The target was peptide methionine sulfoxide reductase B3 from Arabidopsis thaliana.

Target sequence: DSICLSSGVASTVAMAAPGSVQKGDEEWRAILSPEQFRILRQKGTEYPGTGEYVNFDKEGVYGCVGCNAPLYKSTTKFNAGCGWPAFFEGIPGAITRTTDPDGRRIEINCATCGGHLGHVFKGEGFATPTDERHCVNSVSLKFTPAASSL

Starting minibinder: QSLKEKKELWDKILDIQKKLAYSPYIEKLEEDPEFKKAMDFLVEEIEIPGPPARMKKEQFEKMLKAYKILEKFAKEVEKLQ

Folding the sequences together gives this model.
């Protein structure tokens, strides 16, 4: 069974319905690079400091690289000093959470397709509205600039 | 170990992981179980919350061991240039 089953039978919010994009592994491999597949579908983690968006500061929206669902606005991005892009809040309804089997971390996923994004941490004392750190793989994301792209 | 020593190890780990990740040999390195194990362990330890000051003695020692393994591999790839 290669289909994404992290679905998705949740009540809808303003975004695409949870689980509304379901593809098998072969379908995902056809549209994702090997590294994107490893991270988005196989729960890999990019090496720290290597991601396109670690020090990226342009205005716009970060979407899921697999299904293009909007996930984070640039206005929630902050410098956590950790080697991965960090956001203090996802777009409402865009992110789901699951505790890892070992209990150490809380996985975050694209609600639309179940793609692995990274982990979220709470209570670290950052001066942000939520005191949460969505620690997200750049490889899971695709940035779309704000409309005034000049 | 002091806060300064913990911070220095933290920075060294970030530096060496980035260096190895950008190596043209990274895919070959990932085939080596010793490399893979050390690298994966350190990726997780850097991600988990807490400033370097929260690093306990046992954790510091494990991270230092893993760092030295990566340092060995870094020297090996330098020879392949």
């Amino acid at each position: 069974d290669s289909i994404c089953l992290s679905s998705g039978v949740a009540s809808t919010v303003a975004m695409a319905a949870p689980g509304s994009v379901q593809k098998g592994d072969e379908e995902w491999r056809a549209i994702l690079s090997p590294e994107q597949f490893r991270i988005l579908r196989q729960k890999g983690t990019e090496y720290p400091g290597t991601g396109e968006y670690v020090n990226f500061d342009k205005e716009g929206v970060y979407g899921c690289v697999g299904c293009n669902a909007p996930l984070y606005k640039s206005t929630t991005k902050f410098n956590a000093g950790c080697g991965w892009p960090a956001f203090f809040e996802g777009i409402p309804g865009a992110i789901t959470r699951t505790t890892d089997p070992d209990g150490r971390r809380i996985e975050i996923n694209c609600a639309t397709c179940g793609g692995h994004l990274g982990h979220v941490f709470k209570g670290e004392g950052f001066a942000t509205p939520t005191d949460e750190r969505h620690c997200v793989n750049s490889v899971s994301l695709k940035f779309t600039p704000a409309a005034s792209s000049l | 170990q002091s806060l300064k020593e913990k911070k220095e190890l933290w920075d060294k780990i970030l530096d060496i992981q980035k260096k190895l990740a950008y190596s043209p040999y990274i895919e070959k390195l990932e085939e080596d179980p010793e490399f893979k194990k050390a690298m994966d362990f350190l990726v997780e330890e850097i991600e988990i919350p807490g400033p370097p000051a929260r690093m306990k003695k046992e954790q510091f020692e494990k991270m230092l061991k893993a760092y030295k393994i990566l340092e060995k591999f870094a020297k090996e790839v330098e020879k392949l240039q």

All structures and binding changes here were computed predictions, not measurements.

The first mutant combined Leu14→Phe, Pro49→Ile and Val77→Ile, and computed binding went up sharply. In the binder's first helix, Leu14 had rested on target Pro48; the larger ring also reached Gly49 and Gly83, plausibly a better fit to these loops. Binder Ile49 gave up proline's packing against target Phe121 and Glu124, while position 77 made no lasting contact. All three mutations went into the current lead.

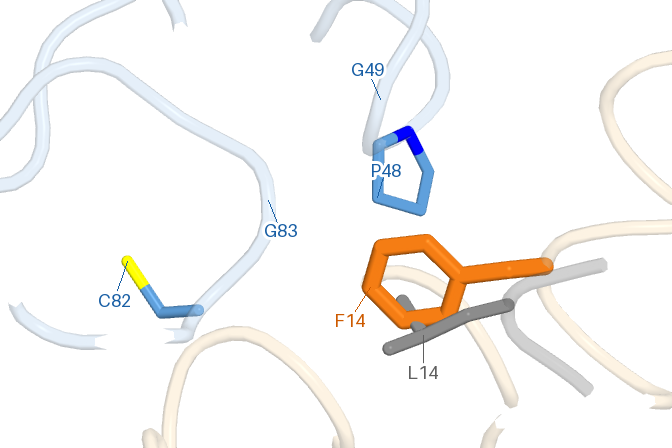
Leu14→Phe, with the old side chain gray, the new one orange, and target Pro48, Gly49, Cys82 and Gly83 blue. These views use one predicted model apiece and draw its polar contacts as dashes; some don't hold up in repeat predictions, and the text doesn't count them.

Lys18→Thr, Met39→Gln and Pro51→Val brought a slight predicted loss and were set aside. Gln39 still lay against target Tyr47, but binder Val43 no longer did. A polar amide may suit that aromatic ring less than methionine does.

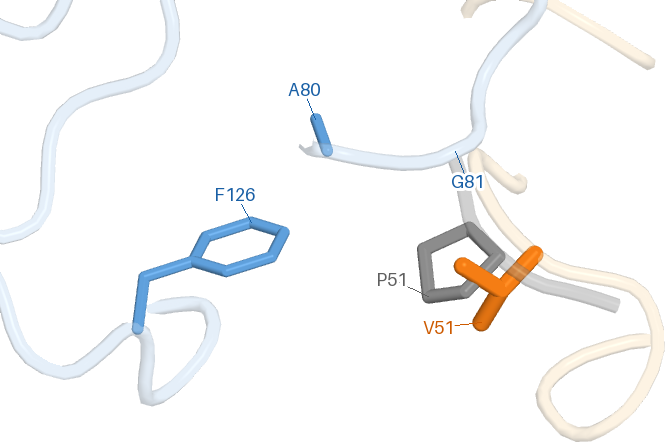
Pro51→Val beside target Ala80, Gly81 and Phe126.

With Leu9→Phe, Phe14→Tyr and Glu47→Gln, computed binding was essentially unchanged, and the current lead stayed. In the third helix, Gln47 kept glutamate's place against target Trp84, His119 and Phe121, replacing the salt bridge to Arg105 with a hydrogen bond. The charge therefore seemed dispensable. Binder Tyr14 still covered target Pro48.

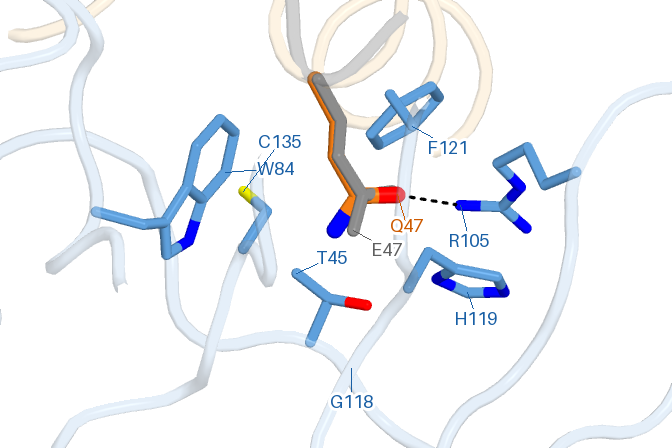
Glu47→Gln among target Trp84, Arg105, His119 and Phe121.

Ala21→Tyr, Gly50→His and Arg54→Tyr were computed to be neutral together and were not kept. From the binder's loop, His50 hydrogen-bonded to the backbone of target Ala80 and filled space that glycine had left open. However, Tyr54 largely let go of target Glu124, so gains and losses may have cancelled.

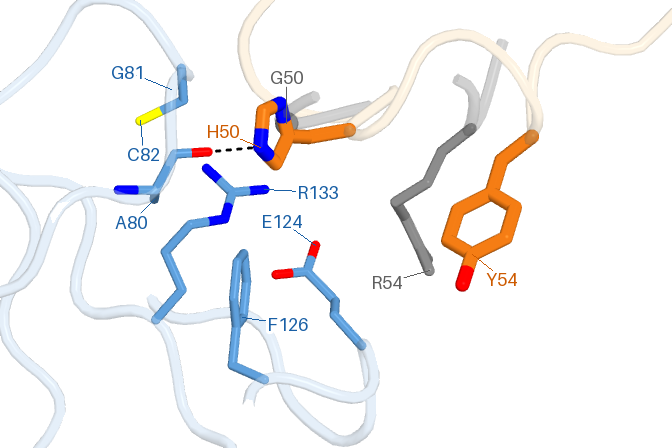
Gly50→His and Arg54→Tyr near target Ala80, Glu124, Phe126 and Arg133.

Next came Ile46→Phe, Glu47→Gln and Arg54→Lys, which left predicted binding about level and the current lead in place. Phe46 met target Pro48 and Trp84 just as isoleucine had, and Lys54 stayed on target Glu124. Glutamine again appeared tolerable at binder position 47, even without its contact to target His119.

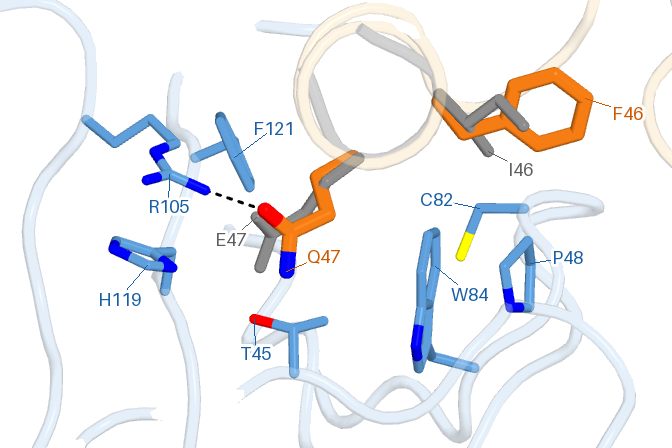
Glu47→Gln and Ile46→Phe with target Pro48, Trp84, Arg105 and Phe121.

Phe14→Thr, Glu30→Pro and Glu45→Gln were predicted to diminish binding and were dropped. Each cost the binder something: the ring over target Pro48, a hydrogen bond to target Tyr47 and a salt bridge to target Arg104, respectively. Proline may also have disturbed the second helix.

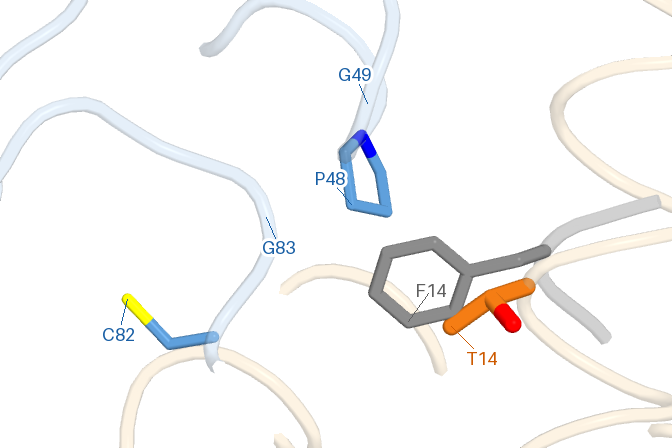
Phe14→Thr opposite target Pro48, Gly49, Cys82 and Gly83.

For Glu44→Asp, Ile48→Glu and Arg54→Asn, computed binding went down steeply, leaving the current lead as it was. Asp44 preserved the salt bridges to target Arg104 and Arg105. Binder Glu48 added another to Arg104, but lost isoleucine's packing along both arginines and its backbone hydrogen bond to target Arg133. Binder Asn54 left target Glu124. Apparently, an extra charge pair could not repay those losses.

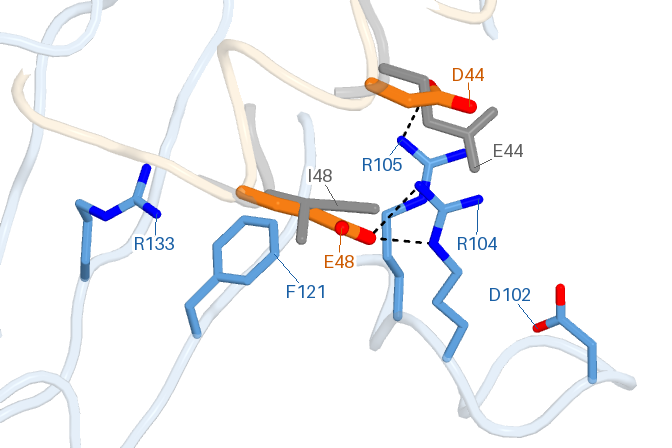
Ile48→Glu and Glu44→Asp by target Arg104, Arg105, Phe121 and Arg133.

The combination of Ala21→Arg, Ile49→Glu and Gly50→Asp was expected to hurt binding and went no further. Arg21 kept alanine's contact with target Tyr47 and added Thr50. Binder Asp50, though, placed a negative charge beside target Glu124, making repulsion a plausible cause.

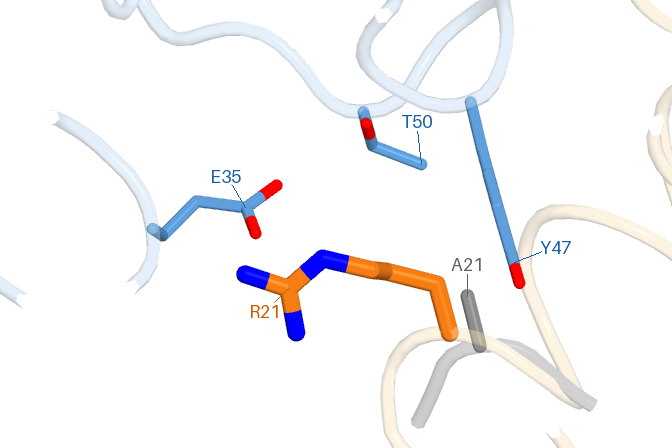
Ala21→Arg alongside target Glu35, Tyr47 and Thr50.

Met39→Leu, Glu44→Lys and Glu47→Trp produced a large predicted loss and were discarded. Tryptophan touched more of the target pocket around Trp84 but forfeited glutamate's polar bonds to Arg105 and His119. Binder Lys44 paired with target Asp102 while facing the like charge of Arg104. Removing both acids beside the target's arginines probably mattered more than the added packing.

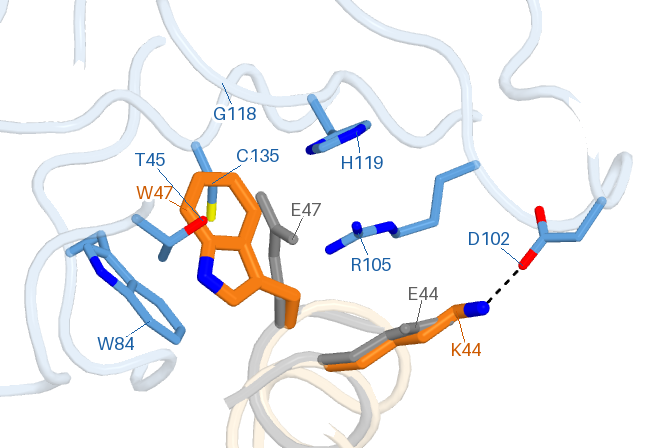
Glu47→Trp and Glu44→Lys amid target Trp84, Asp102, Arg105 and His119.

A mutant carrying Ile13→Ala, Pro51→Gly and Arg54→Lys was computed to be unfavorable, so the current lead held. Gly51 lost proline's light touch on the target, and Lys54 only grazed target Glu124, where arginine had nestled. Position 13 had no stable contact either way. Glycine may have made the binder's loop too flexible.

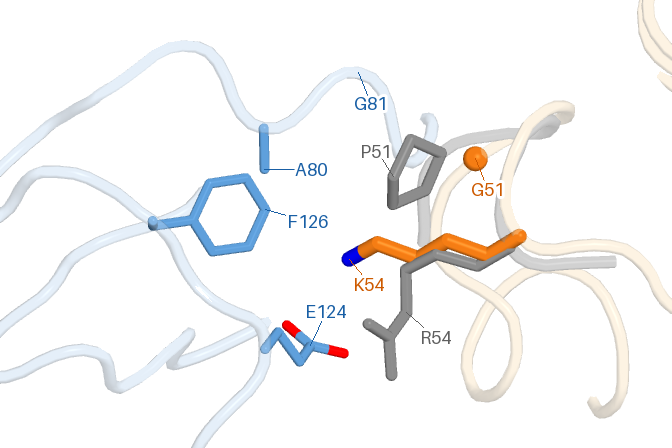
Arg54→Lys and Pro51→Gly near target Ala80, Gly81, Glu124 and Phe126.

Glu27→Lys, Pro51→Lys and Ile77→Val were predicted to boost binding, and this mutant became the current lead. Proline had brushed target Ala80, Gly81 and Phe126, whereas lysine brushed Glu124 and Gly125, perhaps drawn by the acid's charge. Neither binder Lys27 nor the restored Val77 consistently reached the target, so the contacts explained little of the gain.

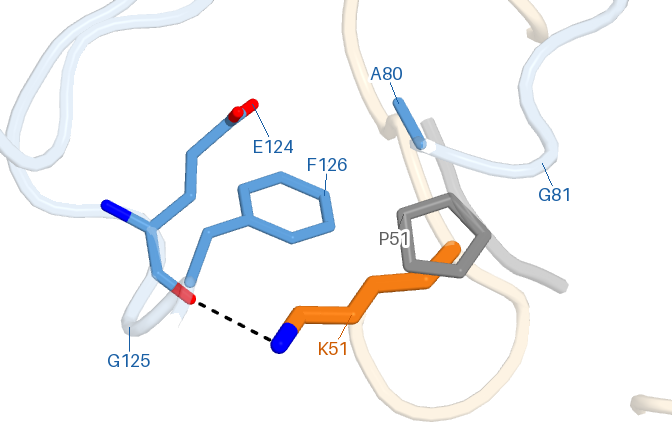
Pro51→Lys with target Ala80, Gly81, Glu124, Gly125 and Phe126.

After Lys18→Trp, Ala21→Met and Glu47→Ile, computed binding fell far below that of the current lead, which was retained. The old residues had touched target Gly49, Tyr47 and the Trp84 pocket, respectively. The mutant could not be placed reliably on the target, so crowding or lost polar bonds were only possible explanations.

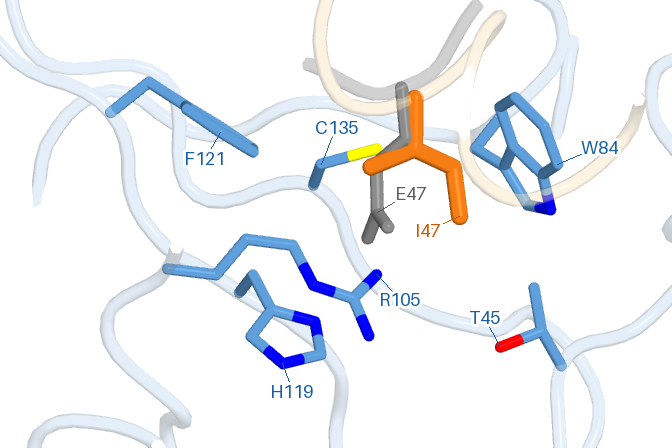
Glu47→Ile shown with target Trp84, Arg105, His119 and Phe121.

Met39→Ser, Val43→Phe and Lys51→His were computed to be strongly unfavorable and were left behind. Serine scarcely reached target Tyr47, against which methionine had packed. Binder Phe43 kept Tyr47 and picked up target Pro48, but lost valine's contacts with Thr45 and Trp84. This face of the third helix seemed sensitive to side-chain size.

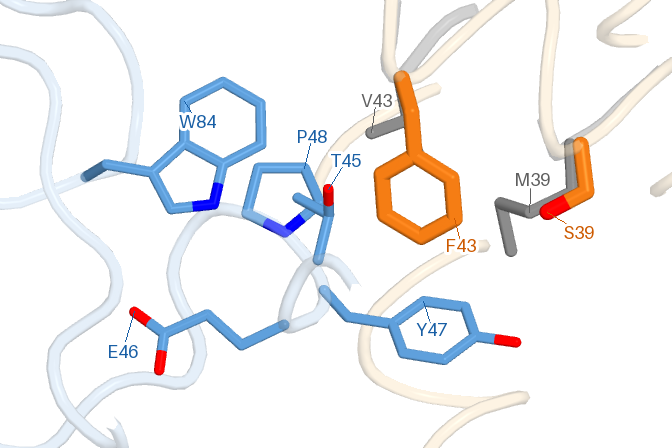
Val43→Phe and Met39→Ser facing target Thr45, Tyr47, Pro48 and Trp84.

Lys6→Arg, Ile13→Ala and Ile49→Leu gave a predicted gain and were carried into the current lead. Positions 6 and 13 stayed off the interface, and Leu49, like isoleucine, merely skimmed target Glu124 and Arg133. The benefit may have been indirect: binder Gln17 now hydrogen-bonded to the backbone of target Pro48, and binder Val43 settled against that proline too.

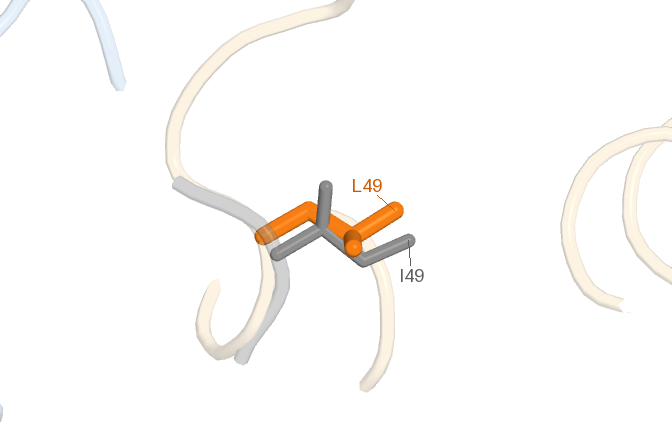
Ile49→Leu in the binder, with no target residue near enough to draw.

With Phe14→Leu, Glu45→Gln and Gly50→Leu, computed binding went down, and none was kept. Leu14 made only glancing contact with target Pro48, where the ring had lain, and binder Gln45 lost the salt bridge to target Arg104. New packing by binder Leu50 against target Ala80, Cys82, Phe126 and Arg133 evidently did not compensate.

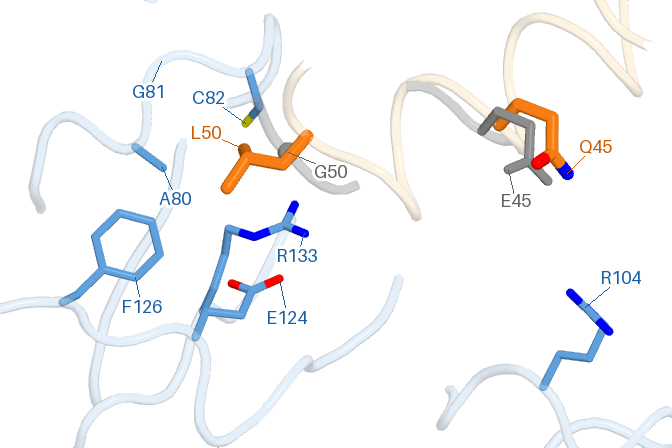
Gly50→Leu and Glu45→Gln with target Ala80, Cys82, Arg104, Phe126 and Arg133.

Ala21→Gly, Ile48→Glu and Arg54→Asn were expected to hurt binding badly and were rejected. Gly21 retained little of alanine's contact with target Tyr47. Binder Glu48 again traded packing along the target's arginines for a salt bridge, and binder Asn54 again lost target Glu124. The repeat implicated this pair of mutations, though it could not separate them.

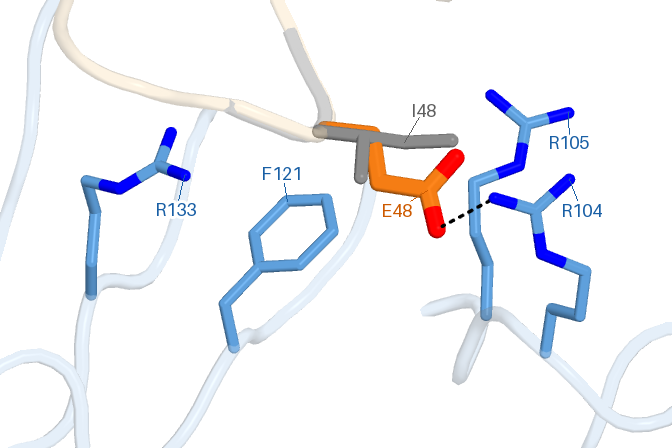
Ile48→Glu next to target Arg104, Arg105, Phe121 and Arg133.

Glu45→Asn, Glu47→Met and Ile48→Tyr were predicted to diminish binding, so the current lead stood. Met47 still occupied the target's Trp84 pocket but could not reproduce glutamate's side-chain bonds to Arg105 and His119. Binder Asn45 lost target Arg104, and binder Tyr48 lacked the backbone bond to target Arg133. With much of the packing preserved, the missing polar contacts were the likelier cause.

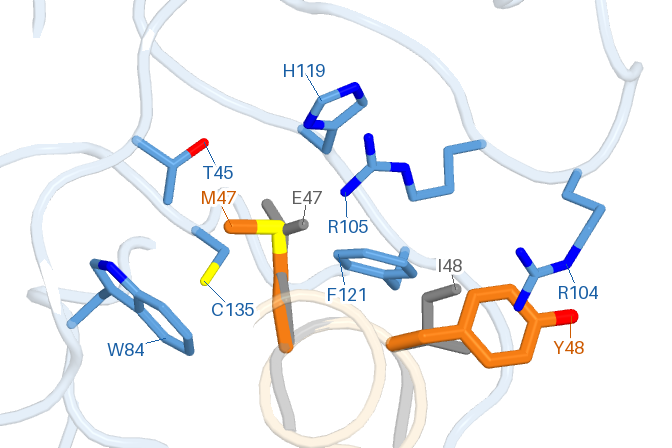
Glu47→Met and Ile48→Tyr among target Trp84, Arg104, Arg105, His119 and Phe121.

Gln17→Leu, Glu44→Asp and Gly50→Gln led to a predicted loss and were not adopted. Leu17 stayed against target Pro48 but could not hydrogen-bond to its backbone, and the binder's shorter Asp44 bridged to target Arg105 but no longer Arg104. These losses may have outweighed a new hydrogen bond from binder Gln50 to the backbone of target Ala80.

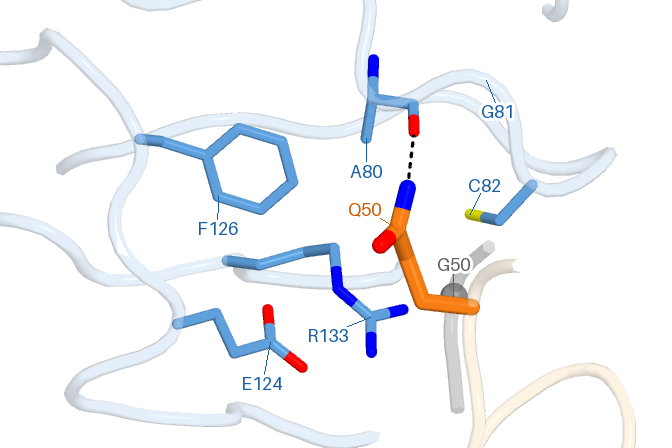
Gly50→Gln beside target Ala80, Cys82, Phe126 and Arg133.

The best design overall was the mutant that added Lys6→Arg, Ile13→Ala and Ile49→Leu to the inherited Leu14→Phe, Glu27→Lys and Pro51→Lys. It had a confidently modelled interface and was predicted to bind far better than the starting minibinder.

Final sequence: QSLKERKELWDKAFDIQKKLAYSPYIKKLEEDPEFKKAMDFLVEEIEILGKPARMKKEQFEKMLKAYKILEKFAKEVEKLQ

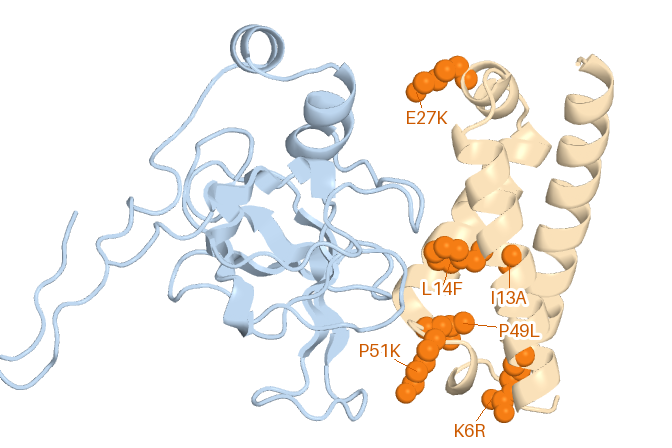
The final complex, with the target pale blue, the binder pale orange and side chains that differ from the start as orange spheres.

Because mutations always came in groups, the lessons for single positions remained inferences. Around the target's Tyr47 and Pro48 loop, the predictions favored an aromatic ring at binder position 14, hydrogen bonds from binder Gln17 and Glu30, and nonpolar packing from its Ala21, Met39, Val43 and Ile46. The target's Trp84 pocket was best served by glutamate or glutamine at binder position 47, each able both to pack and to hydrogen-bond. Beside target Arg104 and Arg105, the predictions favored glutamates at binder positions 44 and 45 with a hydrophobic isoleucine at 48, and near target Glu124, a long, positive side chain at binder position 54.

The binder changes to avoid, on the same predictions, were shrinking 14 or 39, enlarging 43, putting a hydrophobic residue at 47, removing the acids at 44 and 45, adding acids at 48 or 50, and shortening 54. Extra contacts from position 50 never came with a predicted gain.